A tryptophan on a helix is the landmark of this site on tRNA (cytidine(56)-2'-O)-methyltransferase from Methanococcus maripaludis. The site takes in a largely polar helical surface, a strand near the C-terminus and the charged tail that follows it. The binder is a 78-residue minibinder.

Target sequence: MTIEILRLGHRGERDKRISTHVALTSRALGAKKIIFTEEDKHVKESVERIVDSWGGDFKFEVVKSWRTYTKRFKDNGIVVHLTMYGENINKIMTEIREDISKTNKNLLLIIGAEKVPREAYDLADYNLSVGNQPHSEVAALAIFLDRLTEGKTLYSEYNDAKIKVTPSKSEKCVFVEKD

Starting binder sequence: HPIRLSDSEMLRIIEALSDEDDPDIRVQPERLKREIDNEKSIAKIYFKDDKGQAYVLTVNIYEENGRIRITLRNYEKQ

Here is the predicted structure of the unmutated complex.
């Protein structure tokens, strides 16, 4: 089972930091790729640098039509729409995990859909809130991914990493690849 | 063996240990400088970001098994 993140609504200079943080959080918590509807060169370069240094095969992609991509994904996948107005994660996450377990389908997570709420609601198999209080898009993403994967991605390691952290109680300790 | 640090090794160290709240820091590679004290196994790495802000990383460095083990002693904006 693979996890893909589709972030809608990227707005140039305003969003380059949050789109970068969404991408890096997605990678760290087990997503295969991040998908945007337009290319921000700054975000792309930041993602590529992190993948080169920290390893793995996480992908940055741009699609012309998110609706076409999502419709095709539904043929053999599960679509989840994160929205503050959706059903509470505590009520439906077990159902989502059971659906994945029975079908072994891939998952597409749609975030940032505030300008196309009807379409996102209509296309998604699940419309889910990480609580019904206003908070951070990155926090909602992180909580969803961690609940979905049950914390397993927090132990992820990449054999091709050039930088590796050594967990420590007392100091920042790393290994870096020697030339 | 004396410890040596290439520019690419310094960039990896900076990426690993600089501002963990900003993993997107952009470094001017032509502004890298290093001072290595082999007797103490300490290195100071001087660098600037793409906005011209200067930094100093002070680290302990040990070479082992084709890797460089690094612990952070200090990280300062200048």
């Amino acid at each position: 089972m693979t996890i893909e993140i589709l972030r809608l609504g990227h707005r140039g200079e305003r969003d380059k930091r949050i789109s970068t943080h969404v991408a890096l959080t997605s990678r760290a918590l087990g997503a295969k790729k991040i998908i945007f509807t337009e290319e921000d060169k700054h975000v792309k370069e930041s993602v590529e640098r992190i993948v080169d240094s920290w390893g793995g095969d996480f992908k940055f992609e741009v699609v012309k039509s998110w609706r076409t991509y999502t419709k095709r994904f539904k043929d053999n996948g599960i679509v989840v729409h994160l929205t503050m107005y959706g059903e509470n994660i505590n009520k439906i996450m077990t159902e989502i995990r059971e659906d994945i377990s029975k079908t072994n389908k891939n998952l597409l997570l749609i975030i940032g859909a505030e300008k196309v709420p009807r379409e996102a609601y209509d296309l998604a198999d699940y419309n889910l809130s990480v609580g019904n209080q206003p908070h951070s898009e990155v926090a909602a993403l992180a909580i969803f991914l961690d609940r979905l994967t049950e914390g397993k991605t927090l132990y992820s390691e990449y054999n091709d990493a050039k930088i590796k952290v050594t967990p420590s109680k007392s100091e920042k300790c790393v290994f870096v690849e020697k030339d | 063996h004396p410890i040596r640090l290439s520019d690419s090794e310094m960039l990896r160290i900076i990426e690993a240990l600089s501002d963990e709240d900003d993993p997107d820091i952009r470094v001017q590679p032509e502004r890298l400088k290093r001072e290595i004290d082999n007797e103490k196994s300490i290195a100071k790495i001087y660098f600037k970001d793409d906005k011209g802000q200067a930094y100093v990383l002070t680290v302990n460095i040990y070479e082992e098994n084709g890797r460089i083990r690094i612990t952070l002693r200090n990280y300062e904006k200048q």

Every structure and every effect on binding described here comes from computation, not from experiment.

In the starting model, binder strand 4 pairs with the target backbone at K172, V174 and V176. Binder helix 1 runs from the target's terminal D179 past I163 and the tryptophan, W54, and the loop after it lies against the target's helices. Each mutant is made from and compared with the reference, meaning the best design so far.

## Mutant 1: D21T

Is binding to the target preserved in the D21T mutant?

Prediction: No, it is reduced.

Binder D21, at the end of helix 1, only grazes target H21, and threonine makes no lasting contact. Further along the helix, binder R12 loses its hydrogen bond to the target E177 backbone and binder E15 loses its bond to target S53, although other contacts form. The effect may be indirect, since the contacts at position 21 do not explain it.

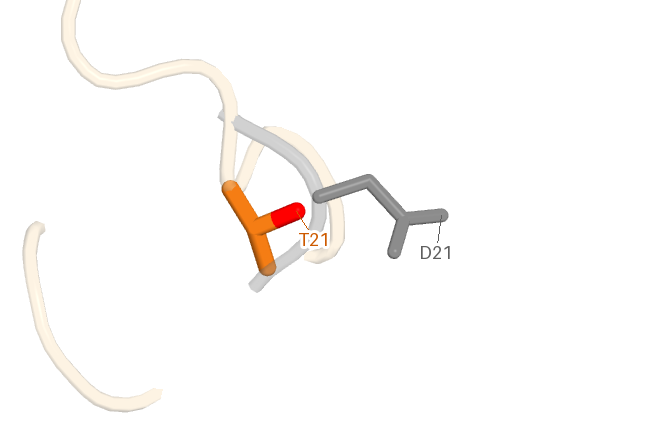
D21T, with the old side chain gray and the new one orange; target residues, blue in the close-ups, are too distant to appear here. Each close-up shows one of several predicted models, with close polar atoms joined by dashes; the text counts only contacts that most of the models share.

## Mutant 2: E15D

How would you describe the impact of E15D on binding?

Prediction: Negative, most likely.

From helix 1, binder E15 forms a salt bridge with target R49, hydrogen bonds to target S53 and W54, and rests against target I163. Aspartate keeps only the salt bridge. It has the same charge but one less methylene, so reach is probably what lets glutamate serve all these partners.

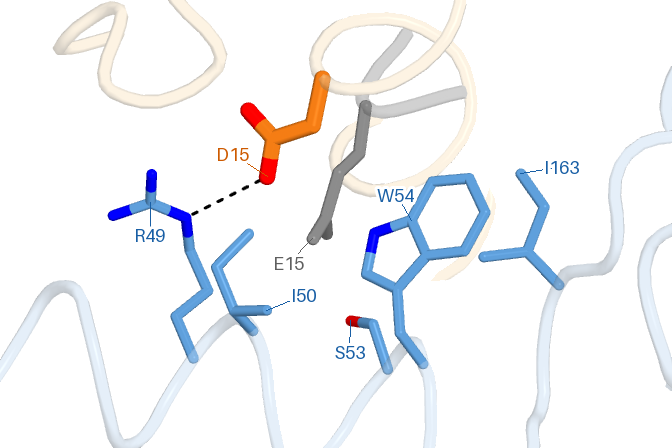
E15D, shown with target R49, I50, S53, W54 and I163.

## Mutant 3: R26H

Would the R26H mutant be preferred over the reference for engaging the target?

Prediction: No, the reference is expected to bind better.

Binder R26, in the loop after helix 1, hydrogen bonds to target S46 and to both the backbone and side chain of target H42. It also forms a salt bridge with target E45. Histidine holds none of these contacts, plausibly because it is shorter and mostly uncharged.

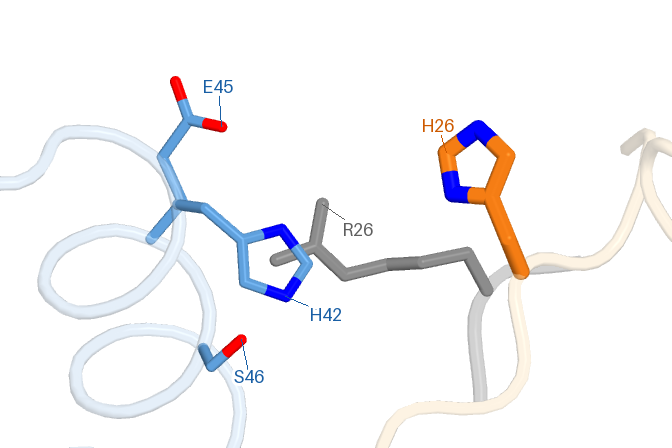
R26H, shown with target H42, E45 and S46.

## Mutant 4: I68F

In the computational model, does I68F tighten or loosen the complex with the target?

Prediction: It tightens the complex, and I68F is carried forward in the new reference.

At this position on binder strand 4, both residues pair with the backbone of target V176 and lie against target K178. An aromatic ring may offer the lysine's hydrocarbon stem a broader surface, though the unchanged partners leave the cause uncertain. A salt bridge also appears elsewhere, between binder D22 and target R17.

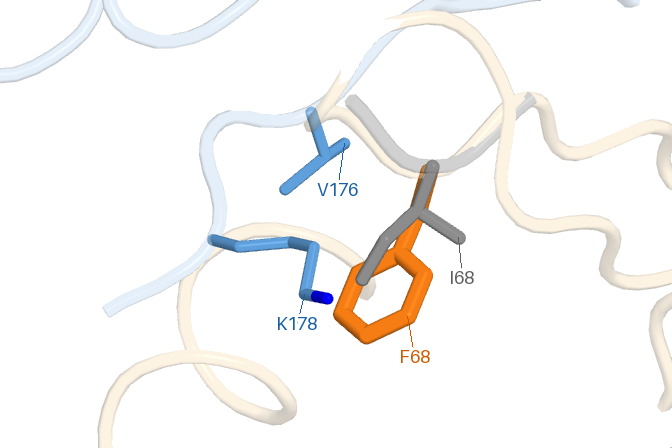
I68F, shown with target V176 and K178.

## Mutant 5: I70A

Is binding to the target preserved in the I70A mutant?

Prediction: Yes, essentially preserved. The reference keeps I70.

Alanine gives up the side-chain contacts that binder I70 makes with target V174 and V176, but retains the backbone pairing with V174. This suggests that the main chain matters more than side-chain bulk at this point on strand 4.

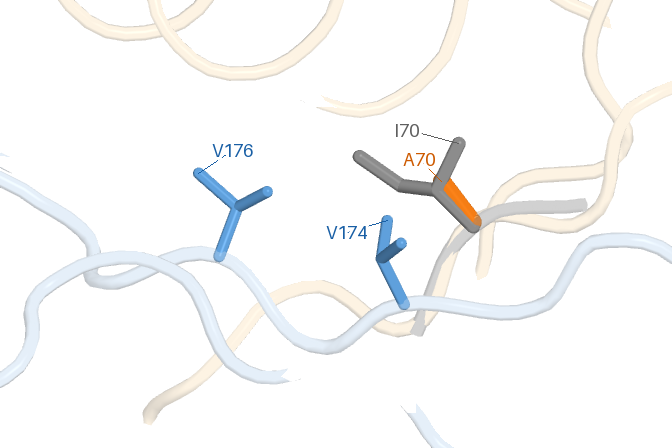
I70A, shown with target V174 and V176.

## Mutant 6: I13L

How would you describe the impact of I13L on binding?

Prediction: Most likely negative.

In the reference, I13 on binder helix 1 touches target V176, and leucine does too. Around it, binder I70 loses contact with that valine and binder E20 loses its salt bridge to target K172, while binder A16 reaches target W54. Moving the side chain's branch point may shift how the helix sits, so even a swap between isomers can carry a cost.

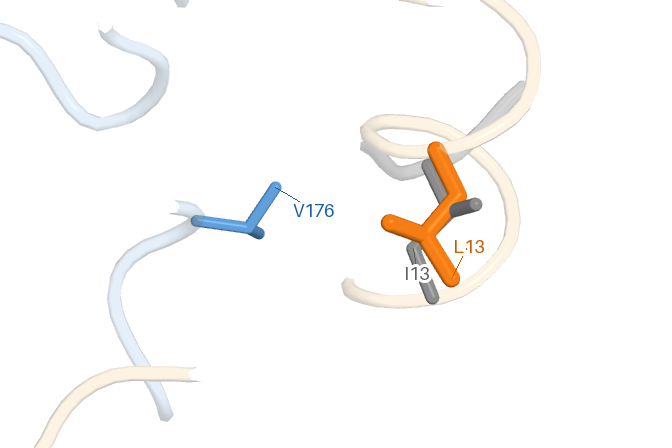
I13L, shown with target V176.

## Mutant 7: R26Y/R67M

Would R26Y/R67M be preferred over the reference for engaging the target?

Prediction: No, the reference binds better in the model.

Tyrosine at binder position 26 loses the arginine's hold on target H42, E45 and S46, and nearby binder D24 loses its hydrogen bond to target S46. On strand 4, binder M67 keeps the contact with target F175 and extends to V176 and E177. The edits are not tested separately, but the R26H result makes the loop edit the likelier cause.

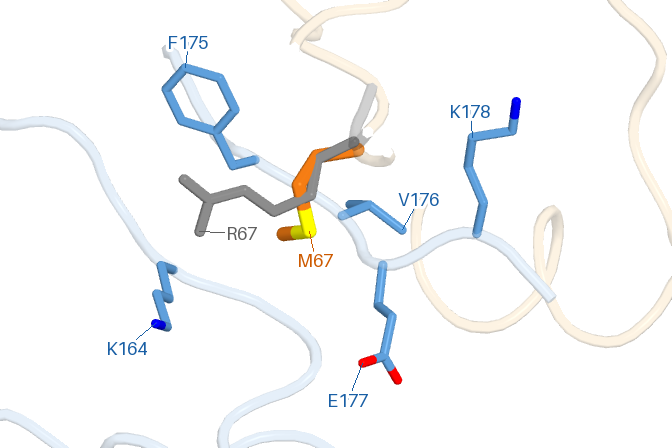
The R67M edit, shown with target K164 and F175 through K178.

## Mutant 8: R67L

In the computational model, does R67L tighten or loosen the complex?

Prediction: Neither; the modelled complex is about as tight as before, and R67 stays.

Binder R67 leans on target F175 and sits near the positive charge of target K164. Leucine keeps the first contact and removes the like-charge pairing, while binder E63 packs less against target K178. Apparently a hydrocarbon surface is enough here, and the charge has little net effect.

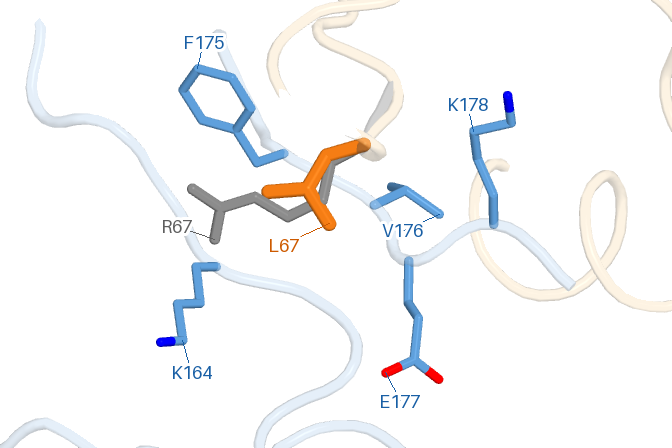
R67L, shown with target K164 and F175 through K178.

## Mutant 9: L17E

Is binding to the target preserved in the L17E mutant?

Prediction: No, it is reduced.

L17 on binder helix 1 covers target V174. Glutamate trades this for a salt bridge with target K172. Meanwhile binder E15 lets go of target W54 and I163, and binder D19 meets the tryptophan instead. The new ion pair seems a poor exchange for a nonpolar contact and the original seating of the helix.

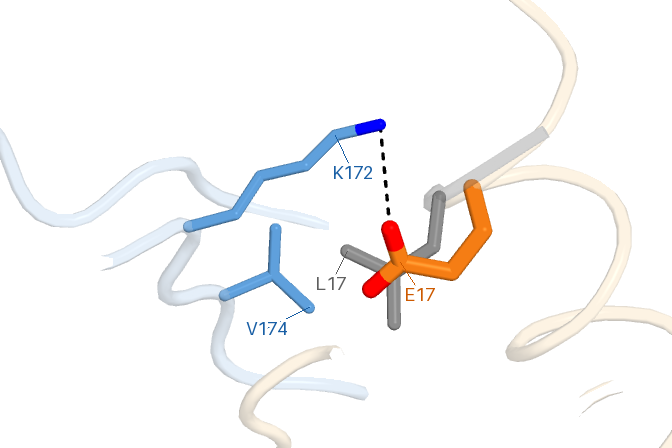
L17E, shown with target K172 and V174.

## Mutant 10: D24S/F68I

How would you describe the impact of D24S/F68I on binding?

Prediction: Strongly negative, most likely.

Binder D24, in the loop, touches target T20 and hydrogen bonds to target S46, whereas the shorter serine only brushes them. F68I keeps its contacts with target V176 and K178 but undoes the favorable edit of mutant 4. The size of the drop suggests that serine adds a cost of its own, although D24S is not tested alone.

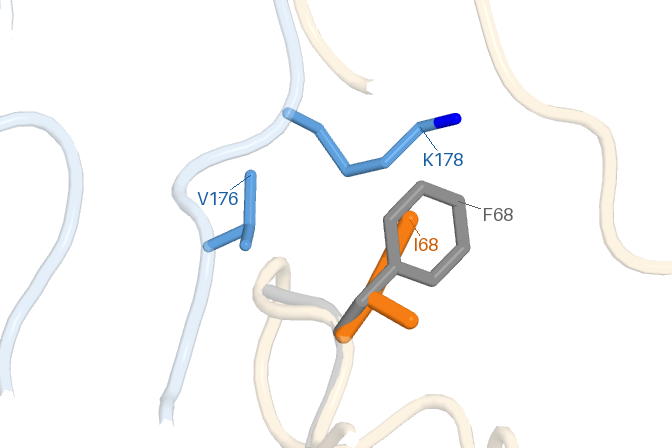
The F68I edit, shown with target V176 and K178.

## Mutant 11: D24Y

Would the D24Y mutant be preferred over the reference for engaging the target?

Prediction: No; neither is expected to bind better, so D24 stays.

Tyrosine loses the aspartate's hydrogen bond to target S46 but spreads across target T20, L24, S46 and R49, and its backbone hydrogen bonds to that arginine. The wider contact probably offsets the lost bond. Quite different side chains may therefore serve here, provided they reach the target.

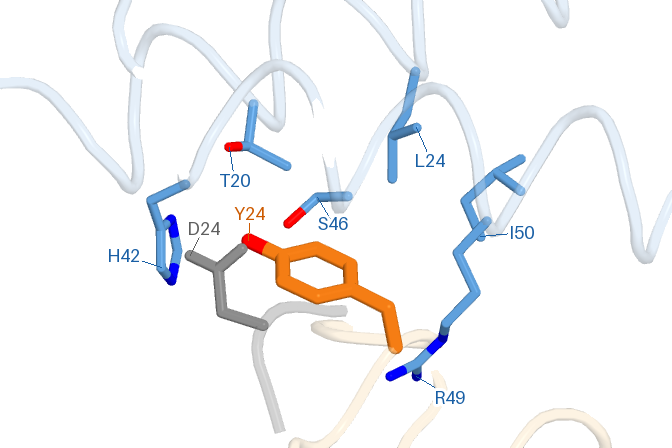
D24Y, with the old binder laid onto the new pose, shown with target T20, L24, H42, S46, R49 and I50.

## Mutant 12: R26Q

In the computational model, does R26Q tighten or loosen the complex?

Prediction: It loosens the complex slightly.

Glutamine still rests against target H42, but lacks the arginine's hydrogen bonds and its salt bridge with target E45. Staying in touch with H42 may be why this flexible, polar residue costs less than histidine does at the same position.

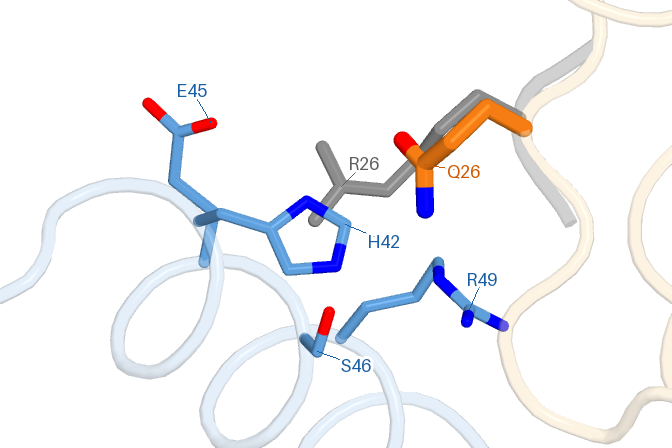
R26Q, shown with target H42, E45, S46 and R49.

## Mutant 13: E9Y/R26K

Is binding to the target preserved in the E9Y/R26K mutant?

Prediction: No, it is greatly reduced.

On helix 1, binder E9 touches target K178 and D179 and hydrogen bonds to the D179 backbone. Tyrosine spreads over target V176 through D179 and adds bonds to the backbone, yet binder S6, S8 and R12 all lose their polar links to D179. In the loop, binder K26 still bonds to target H42 but misses E45 and S46. Either edit or both could be responsible, and the tyrosine's extra contacts do not rescue the pair.

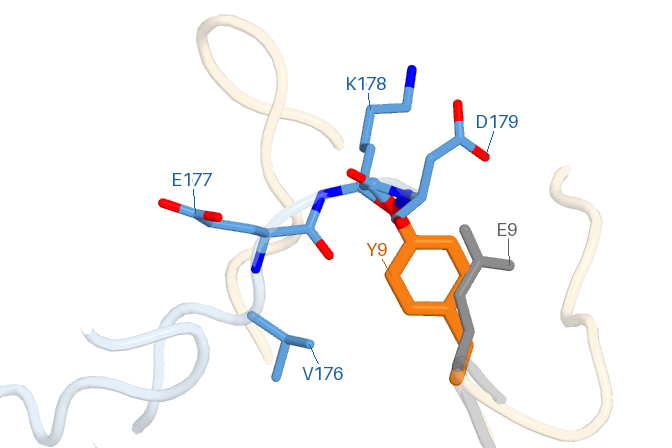
The E9Y edit, shown with target V176, E177, K178 and D179.

## Mutant 14: R12Y/D19V

How would you describe the impact of R12Y/D19V on binding?

Prediction: Positive, most likely. Both edits join I68F in the reference.

Both lie on binder helix 1. R12 touches target I163 and V176 and bonds to E177 and D179, but sits near the like charge of target K162. Tyrosine instead hydrogen bonds to target D52 and lies against S53, K162 and I163. Binder D19 has no stable partner, whereas valine meets target W54. Relief of charge repulsion and new nonpolar contact could both help, and neither edit can be credited alone.

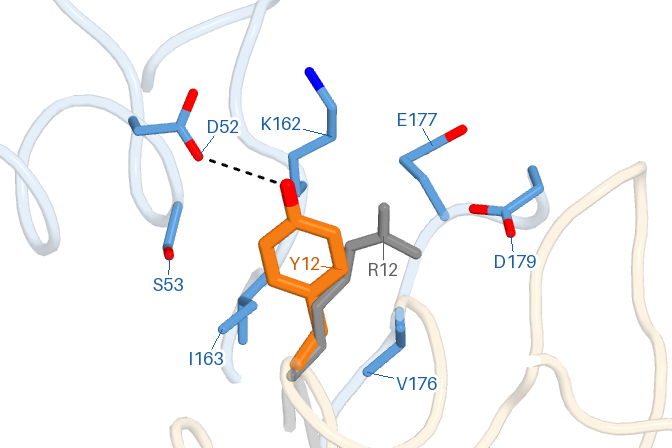
The R12Y edit, shown with target D52, S53, K162, I163, V176, E177 and D179.

## Mutant 15: L17F

Would the L17F mutant be preferred over the reference for engaging the target?

Prediction: Yes, it is expected to bind slightly better, and L17F is kept.

In the current reference, binder L17 has slipped off target V174 and only skims target K172. Phenylalanine contacts both, so its larger ring appears to fill the gap while staying nonpolar, unlike the glutamate of mutant 9. Binder I13 and I70 lose contact with target V176 and V174, respectively, which may limit the gain.

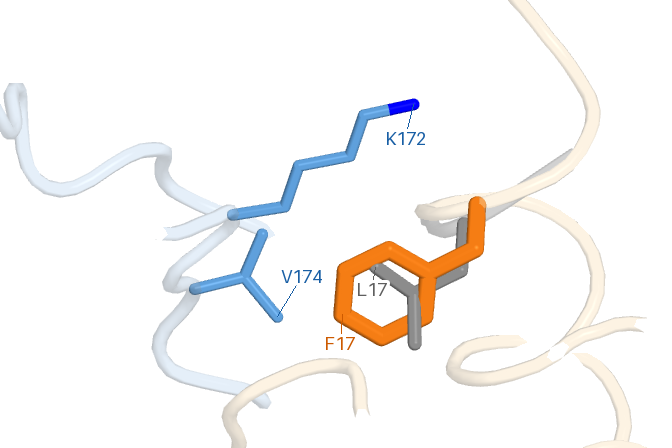
L17F, shown with target K172 and V174.

## What the target wants

The best design of the series is R12Y/L17F/D19V/I68F. It is predicted to bind far better than the start, and its interface is modelled with confidence.

Final binder sequence: HPIRLSDSEMLYIIEAFSVEDDPDIRVQPERLKREIDNEKSIAKIYFKDDKGQAYVLTVNIYEENGRFRITLRNYEKQ

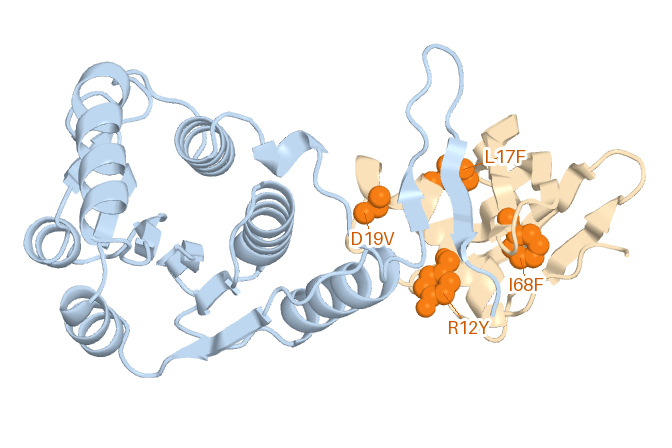
The whole final complex, with the target pale blue, the binder pale orange and the side chains that differ from the start as orange spheres.

The predictions favor a binder that pairs with the target's strand through the backbone of positions 68, 70 and 72, with phenylalanine preferred to isoleucine at 68. Side chains at binder positions 67 and 70 look more forgiving, accepting leucine and alanine, respectively.

On helix 1, they favor glutamate at 15 to span target R49, S53 and W54, isoleucine over leucine at 13, and a large nonpolar residue at 17 beside target K172 and V174. Binder Y12 and V19 are favored as a pair, though the valine's contact with target W54 does not persist in the final model. In the loop, arginine is the best residue tried at 26 for meeting target H42, E45 and S46, while position 24 accepts aspartate or tyrosine.

The predictions argue against shortening binder E15, placing an acid at 17, putting threonine at 21 or replacing R26. On the less direct evidence of paired edits, they also discourage serine at 24 and changes that pull binder S6 and S8 away from target D179.